Engineer: What is the target here?

Analyst: It is an InlB B-repeat-containing protein from Bacillaceae, and the sequence may cover just one of its domains. Every structure and every binding result we discuss is computed, not measured.

Engineer: Where on it does the binder sit?

Analyst: On a face built from strands and loops. The strand residues include T46 to W50, W77, R149 and Q157 to Y160; the loops bring T36 to N41, N61 to K64, and S156. The face is mixed: V37, W50 and F62 are hydrophobic, K64, R149 and K158 are positively charged, and much of the rest is polar.

Engineer: Here are the two sequences we start from.

Target sequence: MILYAKWDINSYTVHFNSNGGSQVADKTATYNSAITVPTTNRTGYTLVGWYKDAEGKVAWNFAKDRVTANTTICAKWVAIPAKPSNAKLTKSGKDAVKLTWSKVSGATGYEIVKSTSKTGTFSHLSSVTTTDYTNKGLSKGKTYYYKIRSYKMVGSQKIYGEWTSVMSIKL

Starting binder: QREEMMDILEEMEDELNRMIQRIQRRIARIEARIASRGGRDPYDRMMLAILKAMYSDLMTMRIIIQELREYLEELQ

Predicted complex (target, then binder):
């Protein structure tokens, strides 16, 4: 009966095109159901998101979009930016440290983190678009630890690169 | 009001980006370990399931925040 076959048609295949990432199994979804975000990996890249089109123009909104037909959802990747080279710490007067590093091609900016312990928790210090930063208001005789990573903006999303080695300086 | 809300949303999105990247790297490590060891450790499978659920939720939250930021920009 045509009516009974309509119940069978209300199941759809969701295909995930990982675009060079690790394979994601197809999902069977009923009409008007939501799907969860799958995971996929691609060495040297980070996933921006999943898109309704191969060009990566219209995101699949996992909070709002519902499956209403067989569909293919495409991954969009961005290369992970390189870590900064030539990172240096120098004293800047009696109570400050100047950080300098080389520009990373394609980076939007850099995140700097600081700790008073080599192995302790590093806290966010600043994000800058330049290749230097001066951390003021420090105490003489103390050792401060820093690391830096680049980031690239893709829309509103920050894509972080790898951290530099931990750097230290004793004022 | 709107500028304060935009600042909060930007900070939240940045924190989500950090968390998502960290979890993605952890998932990749566990998947590589399972592949090399034949998936015999039930602790690895349980941890992977937890991390994949967290990843999915964080990615969805980021989408919501991005939509809120777009909405607030359209109110100009």
């Amino acid at each position: 009966m045509i009516l009974y076959a309509k119940w069978d048609i209300n199941s759809y295949t969701v295909h995930f095109n990982s675009n060079g990432g690790s394979q994601v199994a197809d999902k069977t979804a009923t009409y008007n159901s939501a799907i969860t975000v799958p995971t996929t990996n691609r060495t040297g890249y980070t996933l921006v998101g999943w898109y309704k089109d191969a060009e990566g123009k219209v995101a699949w909104n996992f909070a709002k979009d519902r499956v209403t037909a067989n569909t293919t959802i495409c991954a969009k990747w961005v290369a992970i930016p390189a870590k900064p080279s030539n990172a240096k710490l120098t004293k800047s007067g009696k109570d400050a440290v100047k950080l300098t590093w080389s520009k990373v091609s394609g980076a939007t900016g850099y995140e700097i983190v600081k700790s008073t312990s080599k192995t302790g928790t590093f806290s966010h210090l600043s994000s800058v678009t330049t290749t230097d930063y001066t951390n003021k208001g420090l105490s003489k005789g103390k050792t401060y630890y820093y690391k830096i990573r680049s980031y690239k903006m893709v829309g509103s999303q920050k894509i972080y690169g790898e951290w530099t080695s931990v750097m230290s300086i004793k004022l | 009001q709107r500028e304060e809300m935009m600042d909060i949303l930007e900070e939240m999105e940045d924190e989500l980006n950090r968390m998502i990247q960290r979890i993605q790297r952890r998932i990749a490590r566990i998947e590589a370990r399972i592949a090399s060891r034949g998936g015999r450790d039930p602790y690895d499978r349980m941890m992977l399931a937890i991390l994949k659920a967290m990843y999915s939720d964080l990615m969805t939250m980021r989408i919501i925040i991005q939509e809120l930021r777009e909405y607030l920009e359209e109110l100009q």

The binder is a 76-residue minibinder that makes its contacts through two helices. That design is our first template. The first step makes four edits: E31R on helix 1, and M59A, E67I and R69M on helix 2. What do the old residues do?

Analyst: Binder E31 hydrogen-bonds to target N41, M59 packs against V37, and E67 hydrogen-bonds to N61 and forms a salt bridge with K64. R69 only grazes S156. With all four edits, the design is predicted to bind far more weakly, so the template stays. The model gives no reliable placement for the new side chains. Losing the negative charge near K64 probably hurts, but the edits can't be separated.

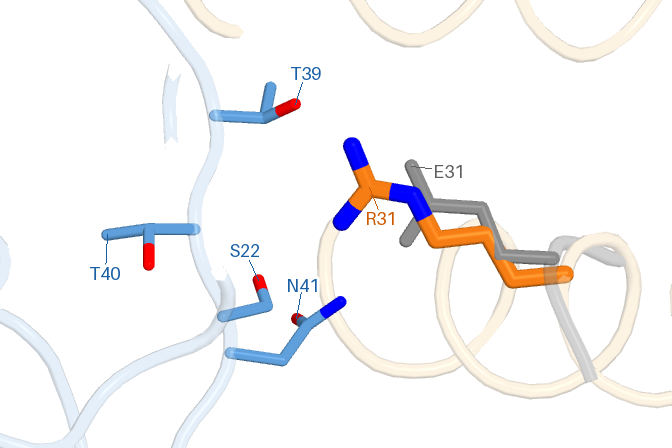
Close-up of E31R, with the variant laid onto the earlier design's pose, showing target residues S22, T39, T40 and N41; the old side chain is gray, the new one orange and the target blue. These views use one predicted model apiece and draw its polar contacts as dashes; the description keeps to bonds found in a majority of the models.

Engineer: The next step returns to that template and edits R18Q, Q21N, E31Y and E67T. Which contacts are at stake?

Analyst: R18, on helix 1, pairs with E111 and packs on Y160, but it also sits near R149, which has the same charge. Q21 hydrogen-bonds to the backbone of Y160, while E31 and E67 hold N41 and the N61/K64 pair. Predicted binding is greatly reduced, and the template is kept. The new pose is too uncertain to read contacts from. Again a charge opposite K64 is gone, though three other edits share the blame.

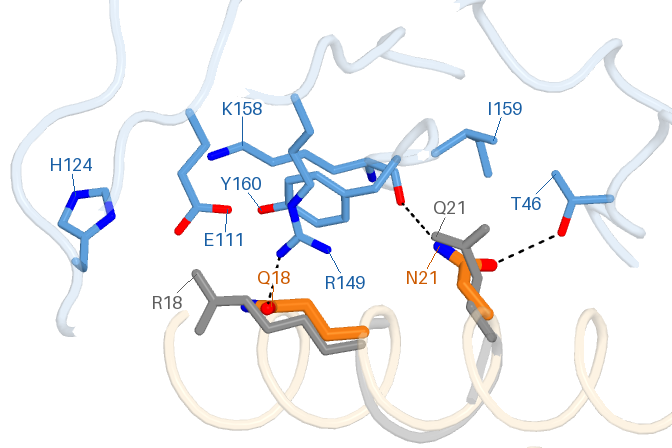
Close-up of R18Q and Q21N with target residues T46, E111, H124, R149, K158, I159 and Y160.

Engineer: Now R18 is edited alone, as R18G. Does removing the whole side chain matter?

Analyst: It removes the salt bridge with E111 and the packing on Y160, along with the like charge near R149. Predicted binding is essentially unchanged, so the template remains. G18 makes no steady contact with the target. Plausibly, the lost attraction to E111 is offset by relief from the repulsion at R149.

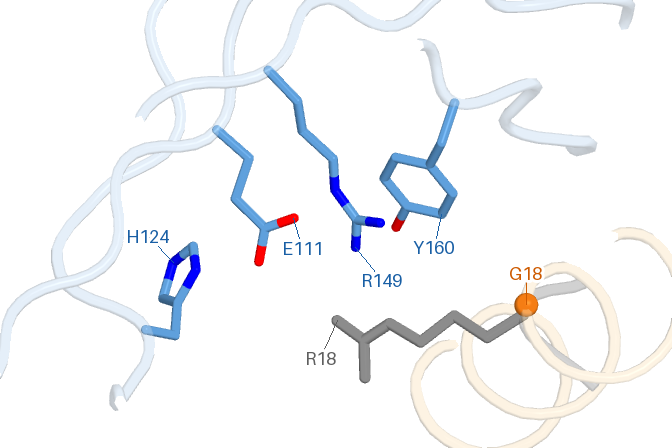
Close-up of R18G with target residues E111, H124, R149 and Y160.

Engineer: Another single edit, E67A on helix 2. What does it take away?

Analyst: The hydrogen bond to N61, and both the packing and the salt bridge at K64. By the model, this variant is less likely to bind, and the template doesn't change. A67 has no dependable modelled position, but a small, uncharged side chain cannot pair with a lysine, which is the likely reason.

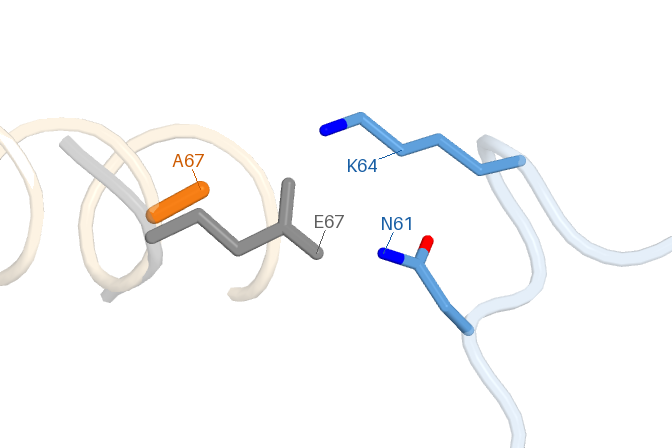
Close-up of E67A, with the variant laid onto the earlier design's pose, showing target residues N61 and K64.

Engineer: Next come E13A, Q21L, S56Q and E67K together. What do those positions touch?

Analyst: E13 hydrogen-bonds to S156 and packs on it, Q21 reaches the backbone of Y160, S56 on helix 2 reaches the backbone of V37, and E67 pairs with K64. The result is a far poorer predicted binder, and the template stands. No trustworthy contacts emerge for the edited residues. K67 would put one positive charge near another, a probable contributor that this group can't isolate.

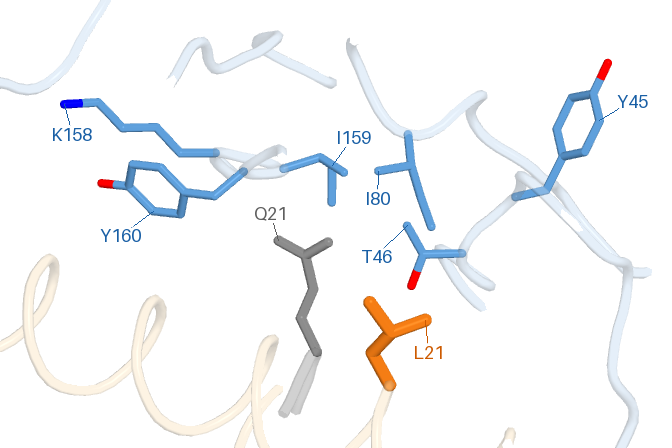
Close-up of Q21L with target residues Y45, T46, I80, K158, I159 and Y160.

Engineer: E67R then tests a positive charge at that position on its own. How does it fare?

Analyst: The template's E67 binds N61 and K64, as before. With arginine there, predicted binding is much weaker, and we keep the template. The model doesn't settle where R67 goes. The likely cause is charge: an attraction to K64 becomes a repulsion, and the drop is larger than with alanine.

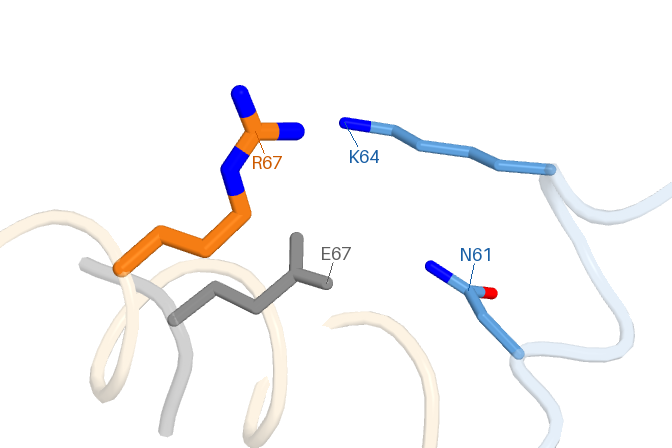
Close-up of E67R with target residues N61 and K64.

Engineer: The following step swaps four polar residues for hydrophobic ones: R18I, Q24V, S56F and R62L. What did they hold?

Analyst: R18 has its link to E111, Q24 hydrogen-bonds to the backbone of T40, S56 does the same at V37, and R62 hydrogen-bonds to Q157 and packs on it. The variant is predicted to bind far more weakly, leaving the template in place. Its pose is not dependable. None of the new side chains can replace those hydrogen bonds, which may explain the drop, but no single edit can be blamed.

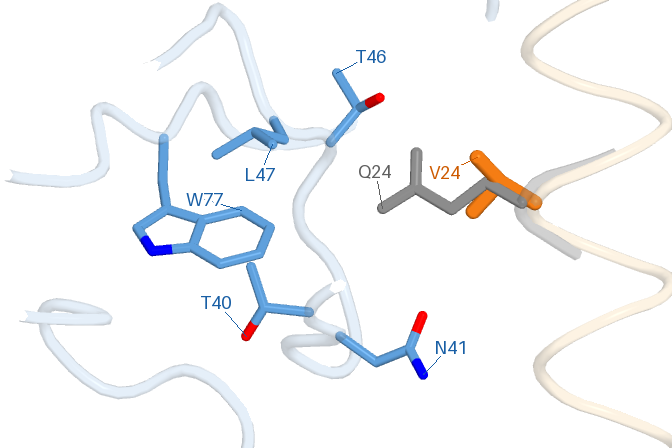
Close-up of Q24V, with the variant laid onto the earlier design's pose, showing target residues T40, N41, T46, L47 and W77.

Engineer: Back to one edit: M59Y, in the middle of helix 2.

Analyst: M59 packs only on V37. Changed to tyrosine, the design is predicted to bind far more tightly, and it becomes the new template. Y59 packs on V37, G49, W50 and F62, and hydrogen-bonds to the backbone of W50. Elsewhere, Q21 gains contacts with T46 and K158, while R62 loses its packing on Q157. A larger aromatic side chain with a polar hydroxyl probably suits this mostly hydrophobic patch better than methionine.

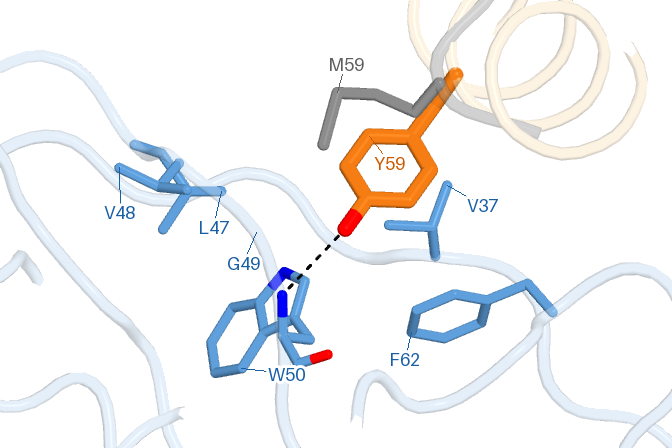
Close-up of M59Y with target residues V37, L47, V48, G49, W50 and F62.

Engineer: With Y59 in the template, the next step edits E13G, A28V and E31A on helix 1, and E67I on helix 2.

Analyst: E13 holds S156, A28 packs on N41, E31 hydrogen-bonds to N41, and E67 holds N61 and K64. Together the edits make a poorer predicted binder, so the Y59 template continues. G13 touches nothing steadily, V28 still packs on N41, and A31 merely brushes it. I67 still packs on K64 but has lost the hydrogen bond and the salt bridge. The lost polar contacts are a reasonable explanation for the group as a whole.

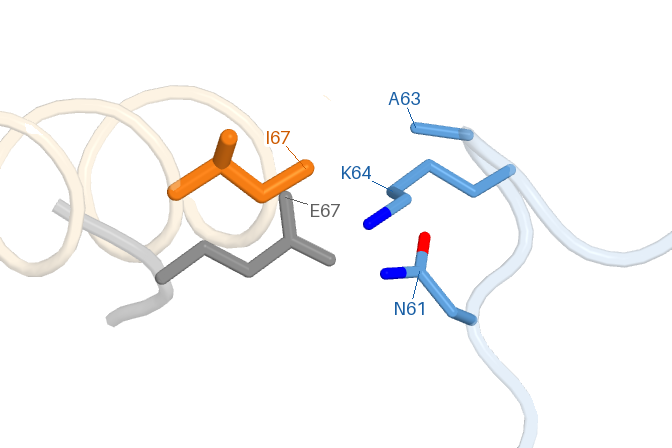
Close-up of E67I with target residues N61, A63 and K64.

Engineer: What about D14L by itself, on helix 1?

Analyst: In this template D14 hydrogen-bonds to Y160 and packs on it, close to K158. With leucine, predicted binding falls sharply, and the template is retained. L14 packs on K158, but the hydrogen bond is gone, and neighboring Q21 loses contacts with T46, K158 and I159. A hydrophobic side chain gives up both the polar bond and the negative charge near a lysine, which probably costs more than its packing returns.

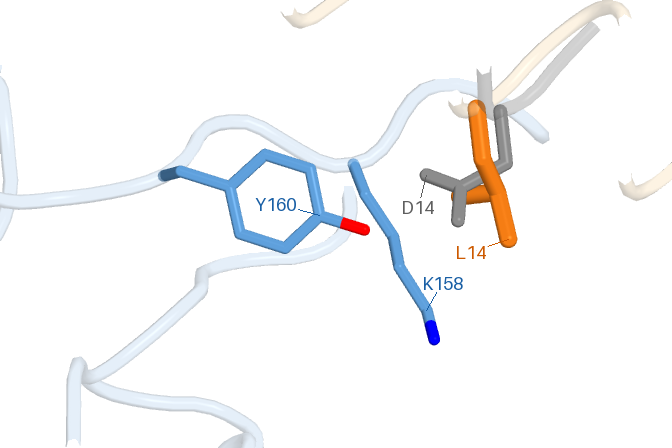
Close-up of D14L with target residues K158 and Y160.

Engineer: Then four helix 1 edits at once: R18I, Q21W, R25N and E31N. What are they replacing?

Analyst: R18 contacts E111 and Y160. Q21 packs on T46 and I159 and hydrogen-bonds to the backbone of K158 and Y160. R25 reaches the backbone of Y160, and E31 reaches N41. By the model, the variant is much less likely to bind, and the template is unchanged. I18 still packs on Y160, but W21 only skims its neighbors, N25 makes no steady contact and N31 hardly meets N41. D14 also loses its bond to Y160. The bulky W21 may fit poorly where a slimmer polar residue sat, but the other edits cloud that reading.

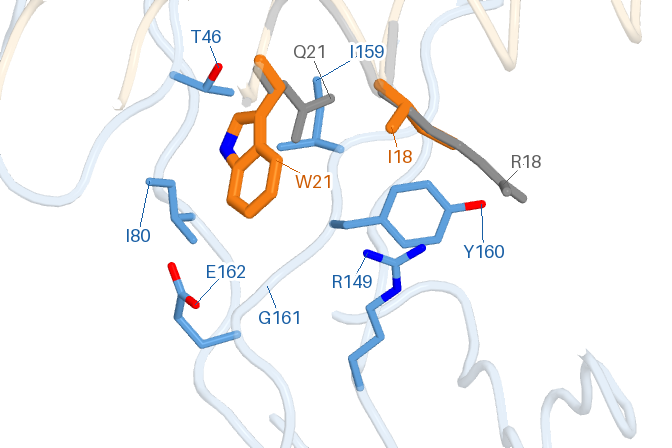
Close-up of Q21W and R18I with target residues T46, I80, R149, I159, Y160, G161 and E162.

Engineer: The next set is Q21I, Q24L, Y55N and R62L.

Analyst: Q21 and Q24 hydrogen-bond to the target's backbone, Y55 on helix 2 packs on V37 and T39, and R62 hydrogen-bonds to Q157. Predicted binding is far weaker with the set, so the template carries on. The new contacts can't be read with confidence. Three polar residues lose their hydrogen-bonding ability and one aromatic is lost, so the drop is unsurprising, but its source is unresolved.

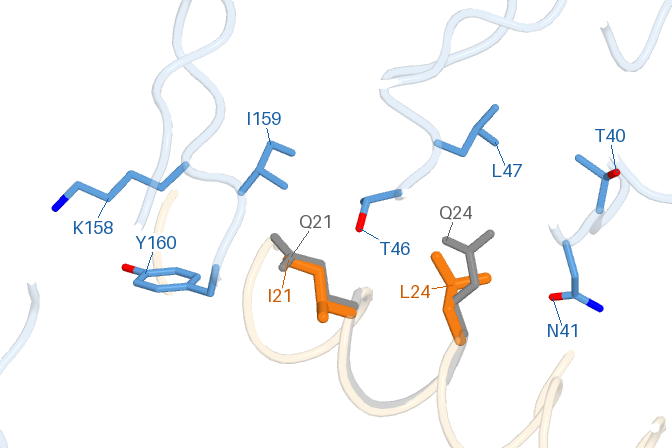
Close-up of Q21I and Q24L, with the variant laid onto the earlier design's pose, showing target residues T40, N41, T46, L47, K158, I159 and Y160.

Engineer: Now D14Y, R18K, S56P and Y59G. That touches the tyrosine gained earlier.

Analyst: Yes. Y59 packs on V37, G49, W50 and F62, D14 and R18 both contact Y160, and S56 lightly touches T36 and V37. The outcome is a far poorer predicted binder, and the template holds. The predicted arrangement is unreliable. G59 has no side chain to fill the patch, a likely part of the loss, and proline tends to disrupt helices, but the step can't apportion the effect.

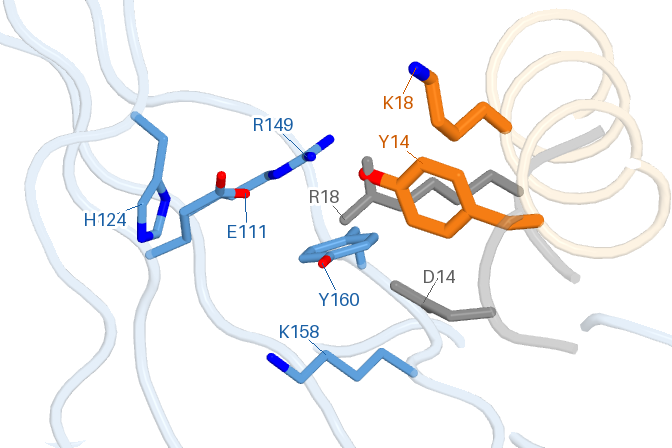
Close-up of R18K and D14Y with target residues E111, H124, R149, K158 and Y160.

Engineer: The next step combines N17L, R18I and Q24A on helix 1 with Q66V on helix 2.

Analyst: N17 packs on Q157, R18 contacts E111 and Y160, Q24 bonds to the backbone of T40, and Q66 just reaches S156 and Q157. Predicted binding is reduced, and the template persists. L17 now packs on T46, I18 has no steady contact, and A24 and V66 make only marginal ones. D14 gains a salt bridge with R149, but E13 loses its bond to S156. The new hydrophobic contact perhaps doesn't repay the lost polar ones.

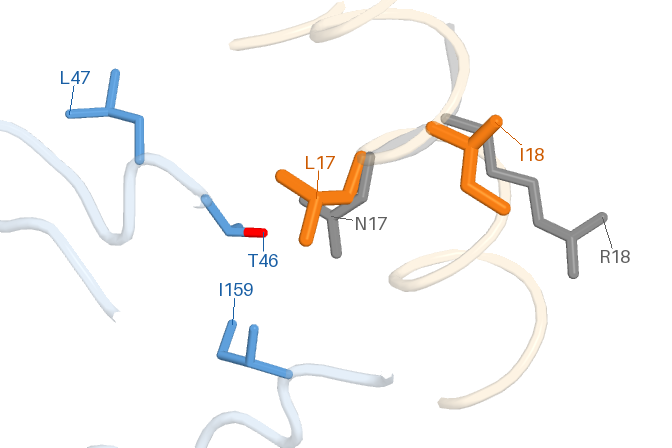
Close-up of R18I and N17L, with the old binder laid onto the new pose, showing target residues T46, L47 and I159.

Engineer: Another four: R18D on helix 1, with A49P, T60V and L72V on helix 2.

Analyst: R18 pairs with E111 but sits near the like-charged R149. T60 packs on A63, while A49 and L72 make no steady target contact. This version is predicted to bind more tightly and becomes the template. D18 forms a salt bridge with R149 and still packs on Y160. V60 keeps its packing on A63, and P49 and V72 remain off the target. Replacing a repulsion with an attraction at R149 is the clearest candidate reason, but the other three edits may contribute.

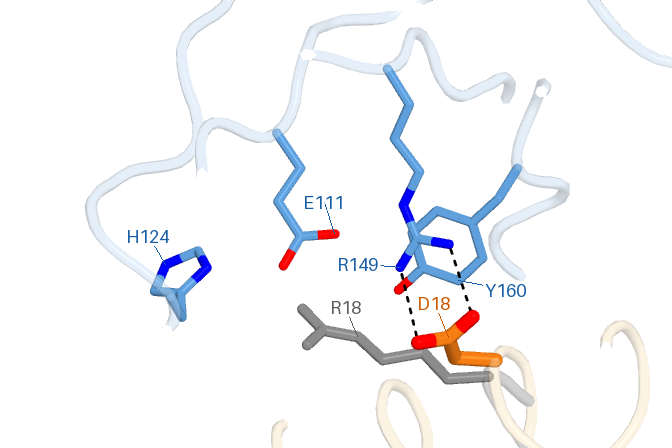
Close-up of R18D with target residues E111, H124, R149 and Y160.

Engineer: From that template, the step is D14Q, I27L, R62H and E67D. What do these residues do now?

Analyst: D14 forms a salt bridge with K158, I27 barely meets T39, R62 hydrogen-bonds to Q157, and E67 holds N61 and K64. The combination is predicted to bind more weakly, so the D18 template stays. Q14 only grazes K158 and Y160, and H62 makes no steady contact. L27 packs on T39, and D67 keeps all of E67's contacts. The lost charge pairing at K158 is a plausible cause, though not an isolated one.

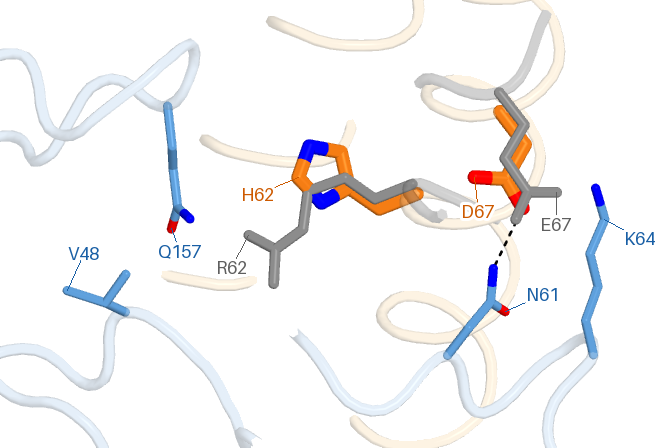
Close-up of E67D and R62H with target residues V48, N61, K64 and Q157.

Engineer: And E13Y, alone, at the S156 end of helix 1?

Analyst: E13 hydrogen-bonds to S156. With tyrosine, predicted binding is about the same, and the template is not replaced. Y13 keeps that hydrogen bond and adds packing on S156. Q21 gains a bond to the backbone of K158 but loses its packing on Y160, so gains and losses may roughly cancel.

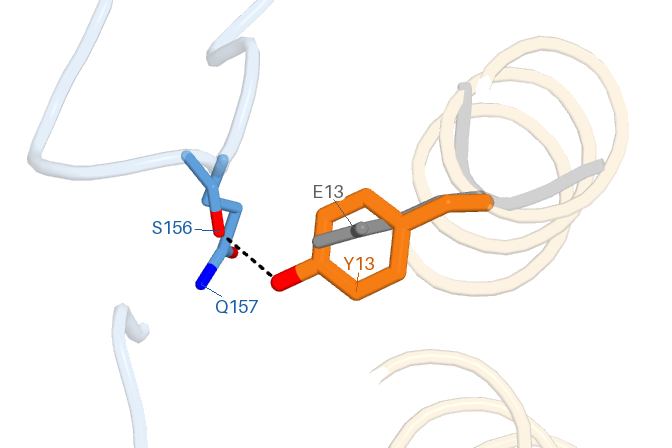
Close-up of E13Y with target residues S156 and Q157.

Engineer: Which design is the best overall, then?

Analyst: The template carrying M59Y, R18D, A49P, T60V and L72V. It is predicted to bind far more tightly than the starting design, with a confidently modelled interface.

Final binder: QREEMMDILEEMEDELNDMIQRIQRRIARIEARIASRGGRDPYDRMMLPILKAMYSDLYVMRIIIQELREYVEELQ

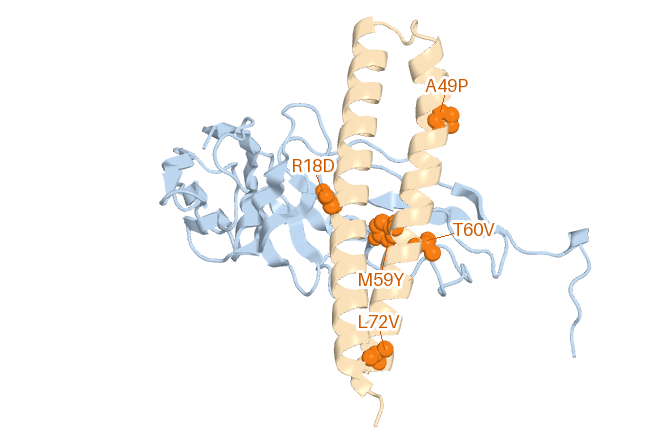
The whole final complex, with the target in pale blue, the binder in pale orange and the side chains that differ from the start as orange spheres.

Engineer: So what does this target want from a binder?

Analyst: The predictions most clearly favor a tyrosine at position 59, against V37, G49, W50 and F62. That gain comes from a single edit, while alanine and glycine appear there only in weaker groups. Position 67 wants a negative charge facing K64 and N61: alanine weakens predicted binding and arginine weakens it more. Aspartate keeps the contacts, but its own effect is untested.

Position 14 favors aspartate near K158 and Y160, and leucine alone is costly there. At position 18, the salt bridge with E111 seems dispensable, since glycine changes little. Aspartate facing R149 looks promising, but it arrives with three other edits. Position 13 tolerates glutamate or tyrosine beside S156.

The evidence is softer for Q21, Q24, E31, S56 and R62. Each can hydrogen-bond to the target, and every replacement tried sits in a group that lowers predicted binding, so keeping them polar is the cautious choice. Y55, packing on V37 and T39, deserves similar care. What to avoid is a positive charge facing K64, a hydrophobic residue in place of D14, and wholesale swaps of polar contacts for hydrophobic ones.